# Substitutions in a minibinder against a DUF1330 protein

Our target was a DUF1330 domain-containing protein from Roseobacteraceae.

Target sequence: MPVKVIALVTINDDQPRALAAYLEATLPLLEAVGGSITQRFTVQGQVVGSMPARSVMIIDYPSYEAVQELFESEAYQNIIPTRNLAFKDYTVSVVSMETTVI

Starting binder: DIIELEFDEEKVEKIILDFLKSGGKEITLKVKNGDKVLEVTIEVDKEEGKVYVKYDADGYSQAISLDTKEISKDEIAKIILIFIKFNLKSR

Predicted structure:
């Protein structure tokens, strides 16, 4: 069953090498599990509250298992230190259409 | 000053590197990959020692800067290519 992922990220502008390395390593991993980035947003400004992140991305995956396969892979685990340099904020959540009844 | 091409990893990287080596101030690439078109503007500020890169696609833009004192022209070209690939893979 297809799922969506919301990524809330803020790029660390001081570490462009780390960002490039992260993208180079992870884009093939995303492709291999059938994931696709379908929407990207830049936060223009806050109306209420503090800014949680500078960018919002929506990524479609063919299943929840595909998300687990990517993020639990040895290749992804090995790039986590690079991710920590590349981003000031980085959170990833699997989301679903909200269902209130039935 | 505007180059249009189909995405080819080696061609795009070479065009960027040749531009960086030329001492030019600005180049714009329109990179096509299927139905997607990505506009990449590279601006060199020699006084600051920086390269500014702007990526524009339908409804989205992104900008980054790279410090030429810390990053070689060869590596800058590779980094710009990686971001082109990222922007072509996403919407």

Every structure and binding effect you will meet here is a computed best guess, not a measurement.

## Design 1: L66G and E70F

We began with binder Leu66, in strand 5, resting against target Pro16, and loop residue Glu70, whose backbone hydrogen-bonded to target Arg17. When L66G and E70F were introduced, predicted binding held steady, and the starting binder remained the incumbent.

Gly66 only grazed Pro16, but binder Ile79 picked up that contact, perhaps compensating. Phe70 kept the hydrogen bond, which needed no particular side chain.

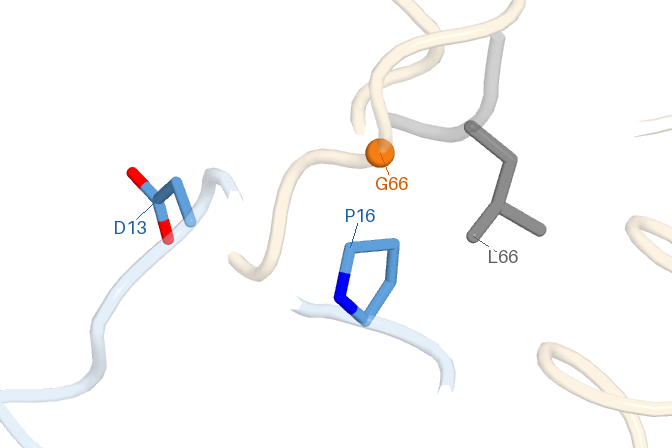
L66G near target Asp13 and Pro16, with the old side chain gray, the new one orange and target residues blue. Dashes in these pictures mark polar contacts in a single prediction; the description keeps to bonds found in a majority of the models.

## Design 2: I71L and F86R

Binder Ile71, in a loop, skimmed target Pro16 and Arg17, while Phe86, in helix 2, lay against target Leu23, Leu27, Ile37, Arg40 and Met57. If I had to sum up the prediction for I71L and F86R, it would be "much worse."

No reliable complex emerged. I suspected Arg86, which would bring positive charge into a largely hydrophobic patch beside a target arginine.

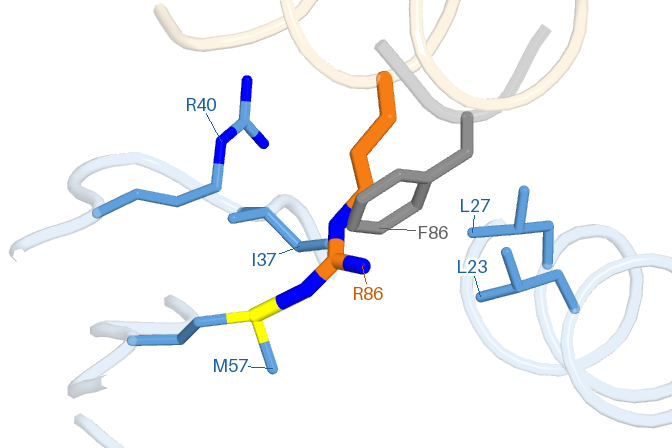
F86R with target Leu23, Leu27, Ile37, Arg40 and Met57.

## Design 3: L5Y and F86Q

Here the same Phe86 changed along with binder Leu5, a strand 1 residue without lasting target contact. Relative to the incumbent, predicted binding deteriorated sharply.

Again the binder could not be placed with confidence. Glutamine was neutral but still polar, so the patch probably wanted a hydrophobic partner, although Tyr5 could also have disturbed the fold.

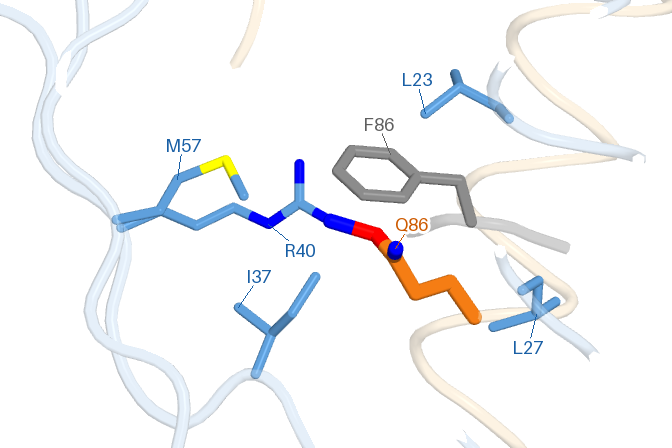
F86Q with target Leu23, Leu27, Ile37, Arg40 and Met57.

## Design 4: I82N, F86W and R91Q

Besides Phe86, this design replaced binder Ile82, a helix turn earlier against target Ala20 and Glu24, and the terminal Arg91, against target Thr38. The change hurt predicted binding badly.

There was no dependable arrangement to inspect. Asparagine might have spoiled the helix's hydrophobic face, or tryptophan might have been too large; this design could not tell us.

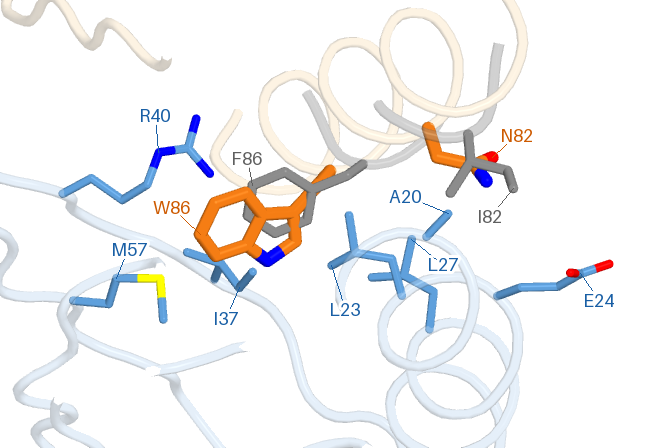
F86W and I82N with target Ala20, Leu23, Glu24, Leu27, Ile37, Arg40 and Met57.

## Design 5: G59N, F86W and S90V

This time F86W came with two loop substitutions, at binder Gly59, which had no steady target contact, and Ser90, which touched target Ile37 and Arg40. Afterward, the binder was predicted to hold the target more tightly, and it became the incumbent.

Trp86 and Val90 kept their predecessors' partners, Asn59 found none, and binder Lys89 reached target Leu27. More hydrophobic surface plausibly helped, though I could not divide the credit. Tryptophan evidently fitted, which shifted suspicion in design 4 toward I82N or R91Q.

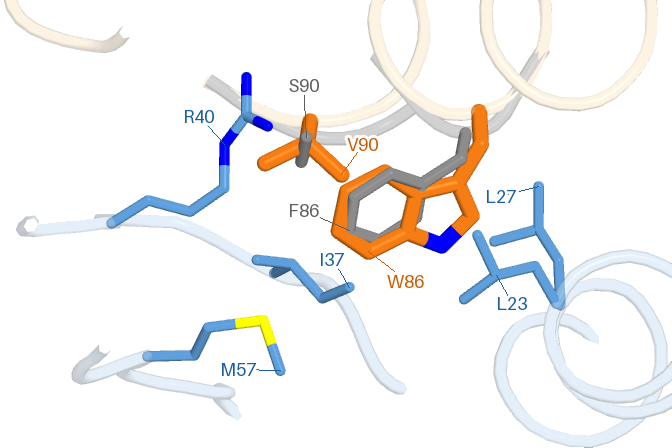
F86W and S90V with target Leu23, Leu27, Ile37, Arg40 and Met57.

## Design 6: I71K, E75A and I79V

Binder Ile71 brushed target Arg17, while in helix 2, Glu75 formed a salt bridge with that arginine and Ile79 met target Ala20. When these substitutions entered the incumbent, predicted binding declined steeply.

No trustworthy complex was found. Removing an acid and adding a lysine probably made this region unwelcoming to Arg17, and the shorter valine may have added to the cost.

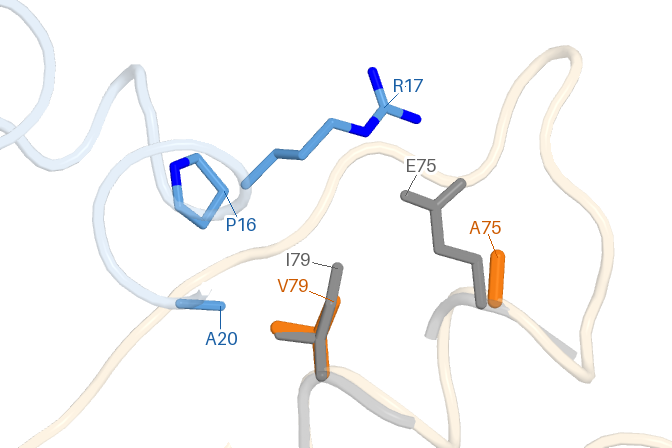
I79V and E75A, laid onto the earlier design's pose, with target Pro16, Arg17 and Ala20.

## Design 7: Q62A, I82V and N87D

Binder Gln62, in strand 5, lightly touched target Ile11 and Leu19. In helix 2, Ile82 met target Ala20 and Glu24, and Asn87 hydrogen-bonded to target Arg40. In a word, the prediction was "worse."

Asp87 made a salt bridge with Arg40 and Val82 kept its partners, but Ala62 lost touch. Binder Trp86, Val90 and Arg91 let go of target Met57, Arg40 and Thr38, respectively. Apparently the new charge pair did not pay for the lost packing.

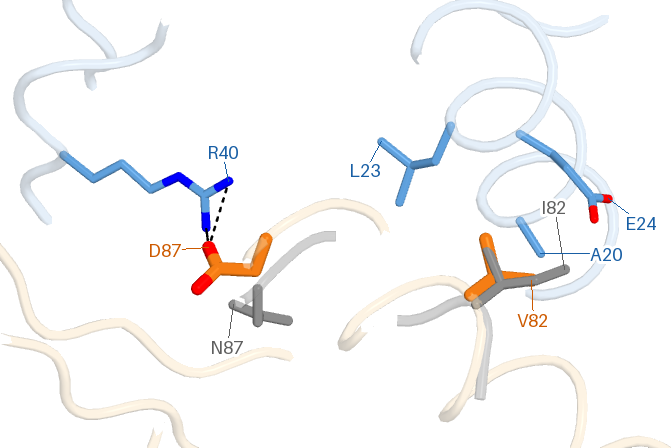
I82V and N87D with target Ala20, Leu23, Glu24 and Arg40.

## Design 8: N87Q and K89A

Binder Asn87, the hydrogen-bond partner of target Arg40, now changed with Lys89, which touched target Leu27 and formed a salt bridge with target Glu31. Predicted binding improved, giving us a new incumbent.

Gln87 kept the hydrogen bond, and Ala89 kept Leu27 without the salt bridge. Elsewhere, binder Asn59 settled against target Phe41, and the backbones of Asn59 and Ser61 hydrogen-bonded to target Thr42. Both new residues favor helices, and may have seated the binder better against that target strand.

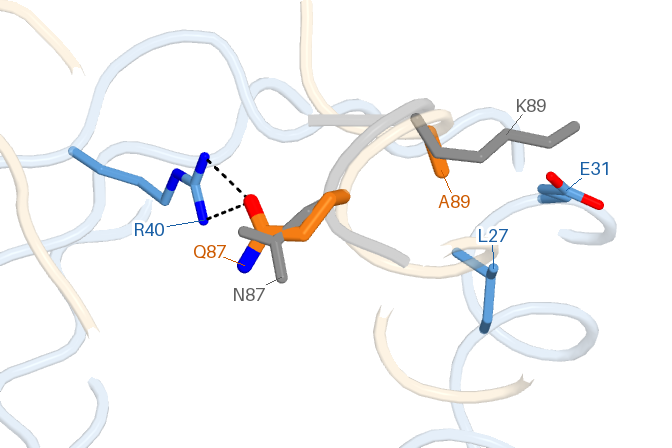
K89A and N87Q with target Leu27, Glu31 and Arg40.

## Design 9: S65N and L66F

Back in strand 5, binder Ser65 only skimmed target Asp13 and Pro16, while Leu66 leaned on the proline. The change helped predicted binding, and this design took over as incumbent.

Asn65 hydrogen-bonded to the backbone of Asp13 through both its side chain and its own backbone, and touched target Asp14. Phe66 stayed on Pro16, joined by binder Ile64, Ile79 and Phe83. The pair likely worked by anchoring the target's loop and enclosing its proline, a good partner for aromatic rings.

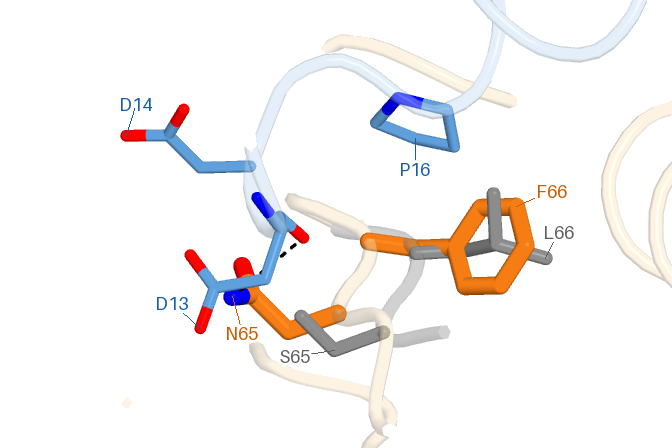
S65N and L66F with target Asp13, Asp14 and Pro16.

## Design 10: Q62R, N65T and E70D

In the incumbent, binder Gln62 lay against target Ile11, Asn65 gripped the Asp13 loop, and the Glu70 backbone bonded to target Arg17. After these substitutions, the predicted hold on the target was far looser.

The binder shifted and lost contacts at target Phe41 and Thr42. Asp70 kept its bond, but Arg62 made only glancing contacts, and Thr65 gave up the hydrogen bonds to Asp13. Losing that anchor was one plausible cause.

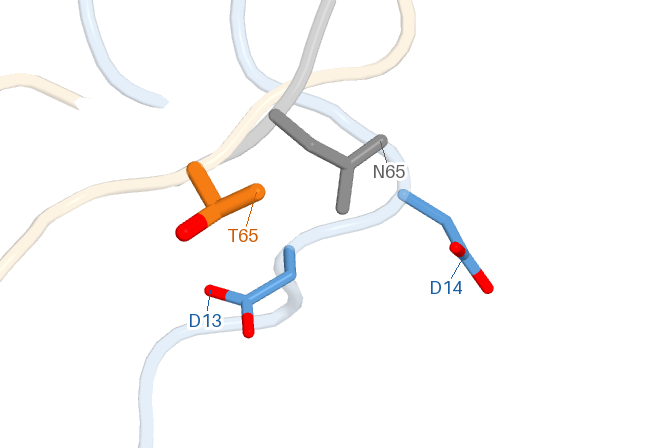
N65T with target Asp13 and Asp14.

## Design 11: Q62E, I82T and V90S

Binder Gln62 touched target Ile11; Ile82 touched target Ala20, Leu23 and Glu24; and Val90 touched target Thr38 and Arg40. With all three replaced, predicted binding fell a long way.

Glu62 traded Ile11 for a salt bridge with Arg40, and Ser90 hydrogen-bonded to that arginine. But Thr82 no longer reached Leu23, and other contacts at target Pro16, Phe41 and Thr42 disappeared. Polar gains again seemed a poor exchange for packing.

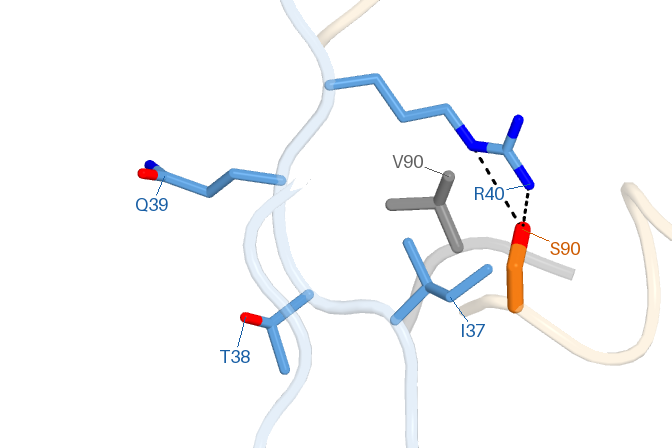
V90S with target Ile37, Thr38, Gln39 and Arg40.

## Design 12: A63Y and I79V

Binder Ala63, in strand 5, just reached target Asp13, while Ile79 spanned target Pro16, Arg17 and Ala20. My one word for this prediction would be "worse."

Tyr63 gained nothing for its bulk, and Val79 lost Arg17. Both designs containing I79V had suffered, suggesting that isoleucine's extra carbon mattered, though neither isolated it.

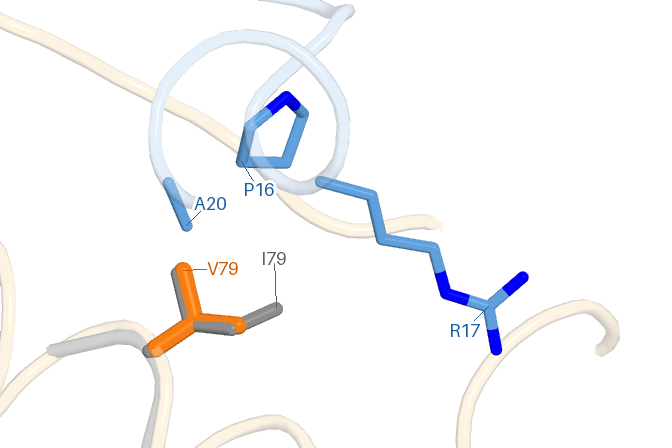
I79V with target Pro16, Arg17 and Ala20.

## Design 13: Q62E and I82Y

We returned to binder Gln62, beside target Ile11, and Ile82, over target Ala20, Leu23 and Glu24. Against the incumbent, predicted binding deteriorated.

Glu62 kept Ile11 and formed a salt bridge with target Arg54. Tyr82 kept its partners and hydrogen-bonded to the Glu24 backbone. However, binder Ile79 came away from target Pro16 and Ala20, and Trp86 from Ile11, so the large ring may have propped the helices apart.

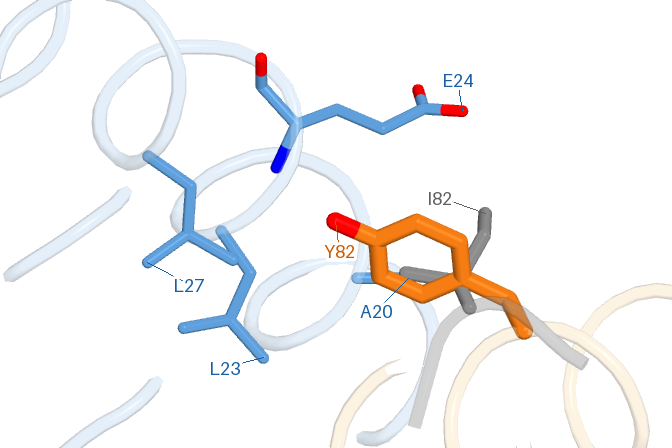
I82Y with target Ala20, Leu23, Glu24 and Leu27.

## Design 14: T68V and E70D

Both positions sat in a binder loop, where Thr68 had no regular target partner and Glu70 bonded to target Arg17 through its backbone. The change hurt predicted binding.

Val68 still had no partner, and Asp70 kept the bond. Farther away, binder Asn59 and Tyr60 lost contacts at target Phe41 and Thr42. Nothing at the substituted positions explained the decline.

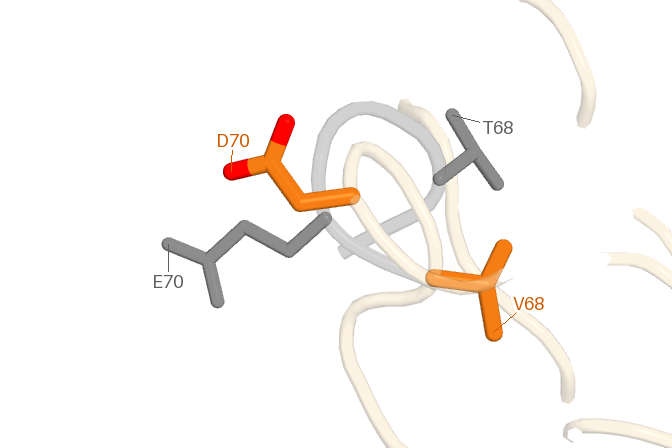
E70D and T68V, with no target residue near enough to be drawn.

## Design 15: N65A, E75S and W86D

Binder Asn65 held the target's Asp13 loop, Glu75 paired with target Arg17, and Trp86 nestled among target Ile11, Leu23, Leu27 and Arg40. After these substitutions, the binder was expected to hold on far more loosely.

No convincing complex formed. Aspartate in the hydrophobic patch echoed the earlier polar replacements at 86, but the loop anchor and salt bridge had been removed too.

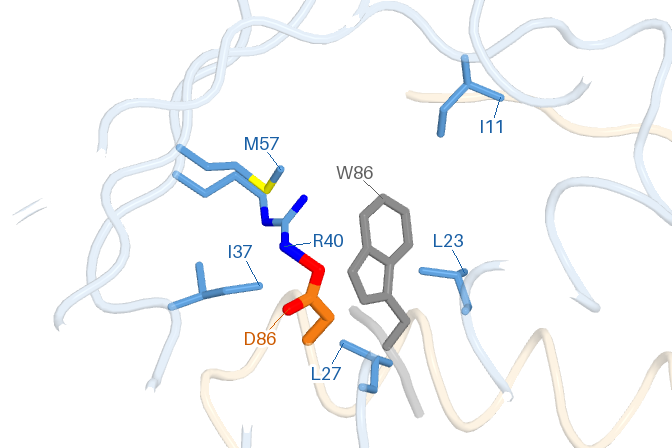
W86D with target Ile11, Leu23, Leu27, Ile37, Arg40 and Met57.

## Design 16: Y60N and I64L

Along strand 5, binder Tyr60 lay against target Arg40 and Phe41, and Ile64 against target Asp13 and Pro16. When both were substituted, predicted binding held steady, and the incumbent stayed.

Asn60 only brushed target Arg54, Leu64 kept Pro16, and the bonds to target Thr42 vanished. New hydrogen bonds from binder Gln62 to Asp13 and from Asn65 to target Asp14 may have balanced those losses.

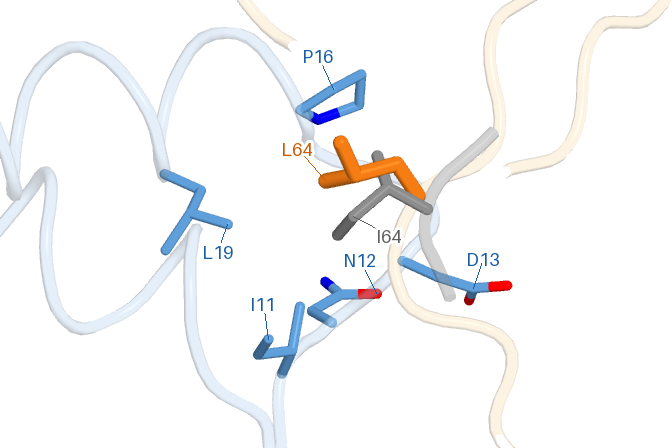
I64L with target Ile11, Asn12, Asp13, Pro16 and Leu19.

## Design 17: Q62F and F66K

Binder Gln62 rested on target Ile11, and Phe66 on target Pro16. I would sum up the prediction for this pair as "much worse."

Phe62 reached both Ile11 and target Leu19, but Lys66 found no stable partner, and the binder moved, shedding contacts at target Phe41 and Thr42. Since glycine had been tolerated at 66, lost packing alone seemed insufficient; lysine's charge or the bulk at 62 may have contributed.

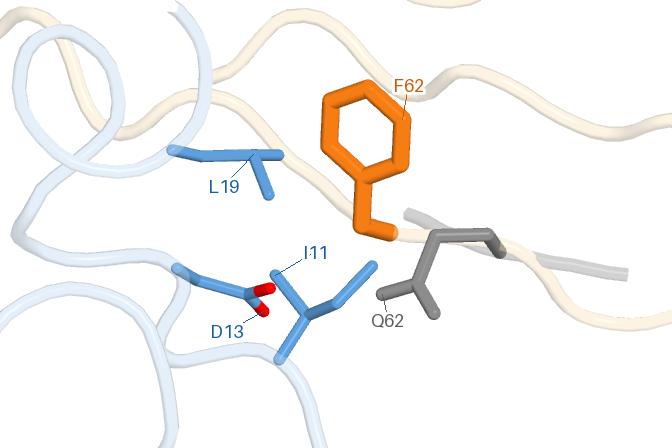
Q62F with target Ile11, Asp13 and Leu19.

## Design 18: A63G and F83L

Binder Ala63 grazed target Asp13, while Phe83, in helix 2, covered target Pro16, Leu19, Ala20 and Leu23. Predicted binding persisted essentially unchanged, so the incumbent stood.

Gly63 still grazed Asp13. Leu83 and binder Ile64 both lost Pro16, but the leucine kept the other partners, suggesting that this position did not require an aromatic ring.

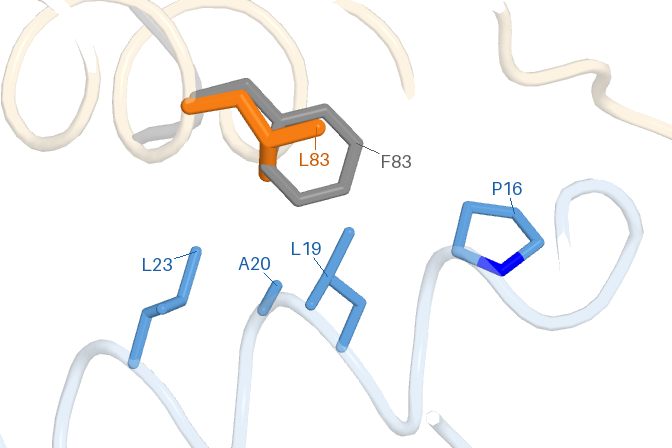
F83L with target Pro16, Leu19, Ala20 and Leu23.

## Design 19: I64Y and F83V

Binder Ile64 met target Asp13 and Pro16, and Phe83 covered the target helix from Pro16 to Leu23. The change was neutral for predicted binding, and was not carried forward.

Val83 retained only Leu23, while Tyr64 kept isoleucine's partners and added target Ile11 and Leu19. A ring arriving from the strand seemed to fill space the helix had vacated.

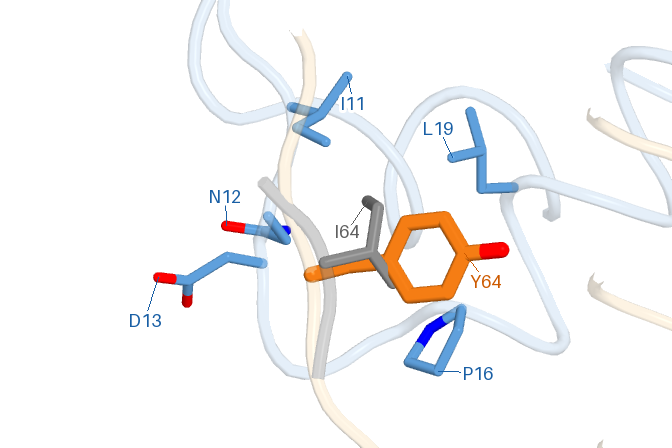
I64Y with target Ile11, Asn12, Asp13, Pro16 and Leu19.

## The final design

The best overall was design 9, carrying G59N, S65N, L66F, F86W, N87Q, K89A and S90V. It was predicted to bind far better than the start, with a confidently modelled interface.

Final binder: DIIELEFDEEKVEKIILDFLKSGGKEITLKVKNGDKVLEVTIEVDKEEGKVYVKYDADNYSQAINFDTKEISKDEIAKIILIFIKWQLAVR

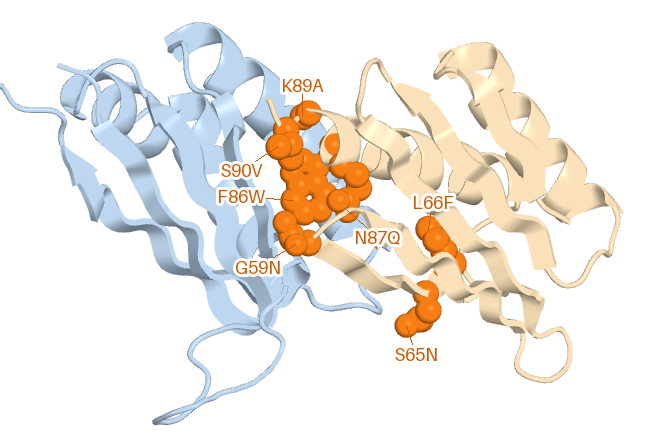
The final complex, with the target pale blue, the binder pale orange and side chains differing from the start as orange spheres.

## What this target wanted

Let me leave you with what the predictions favored, remembering that substitutions were always tested in groups. First came a hydrophobic face on binder helix 2. Position 86 wanted a large aromatic against target Leu23, Leu27 and Arg40, and isoleucines at 79 and 82 suited the surface around target Ala20. Position 83 accepted leucine, or valine alongside Tyr64.

Strand 5 supplied a second surface, with binder Asn65 bonding to the target's Asp13 backbone and hydrophobic residues at 64 and 66 meeting target Pro16. Every design replacing binder Gln62, beside target Ile11, fared worse.

At the edges, the predictions favored binder Glu75 opposite target Arg17, with neutral Gln87 and hydrophobic Val90 at target Arg40. Backbone bonds from binder Asn59 and Ser61 to target Thr42 accompanied an improvement, but appeared replaceable.

The things to avoid were polar or charged residues at 86, smaller or much bulkier residues at 82, a shorter side chain at 79, and positive charge near target Arg17. Above all, the predictions did not favor gaining a salt bridge at the expense of packing.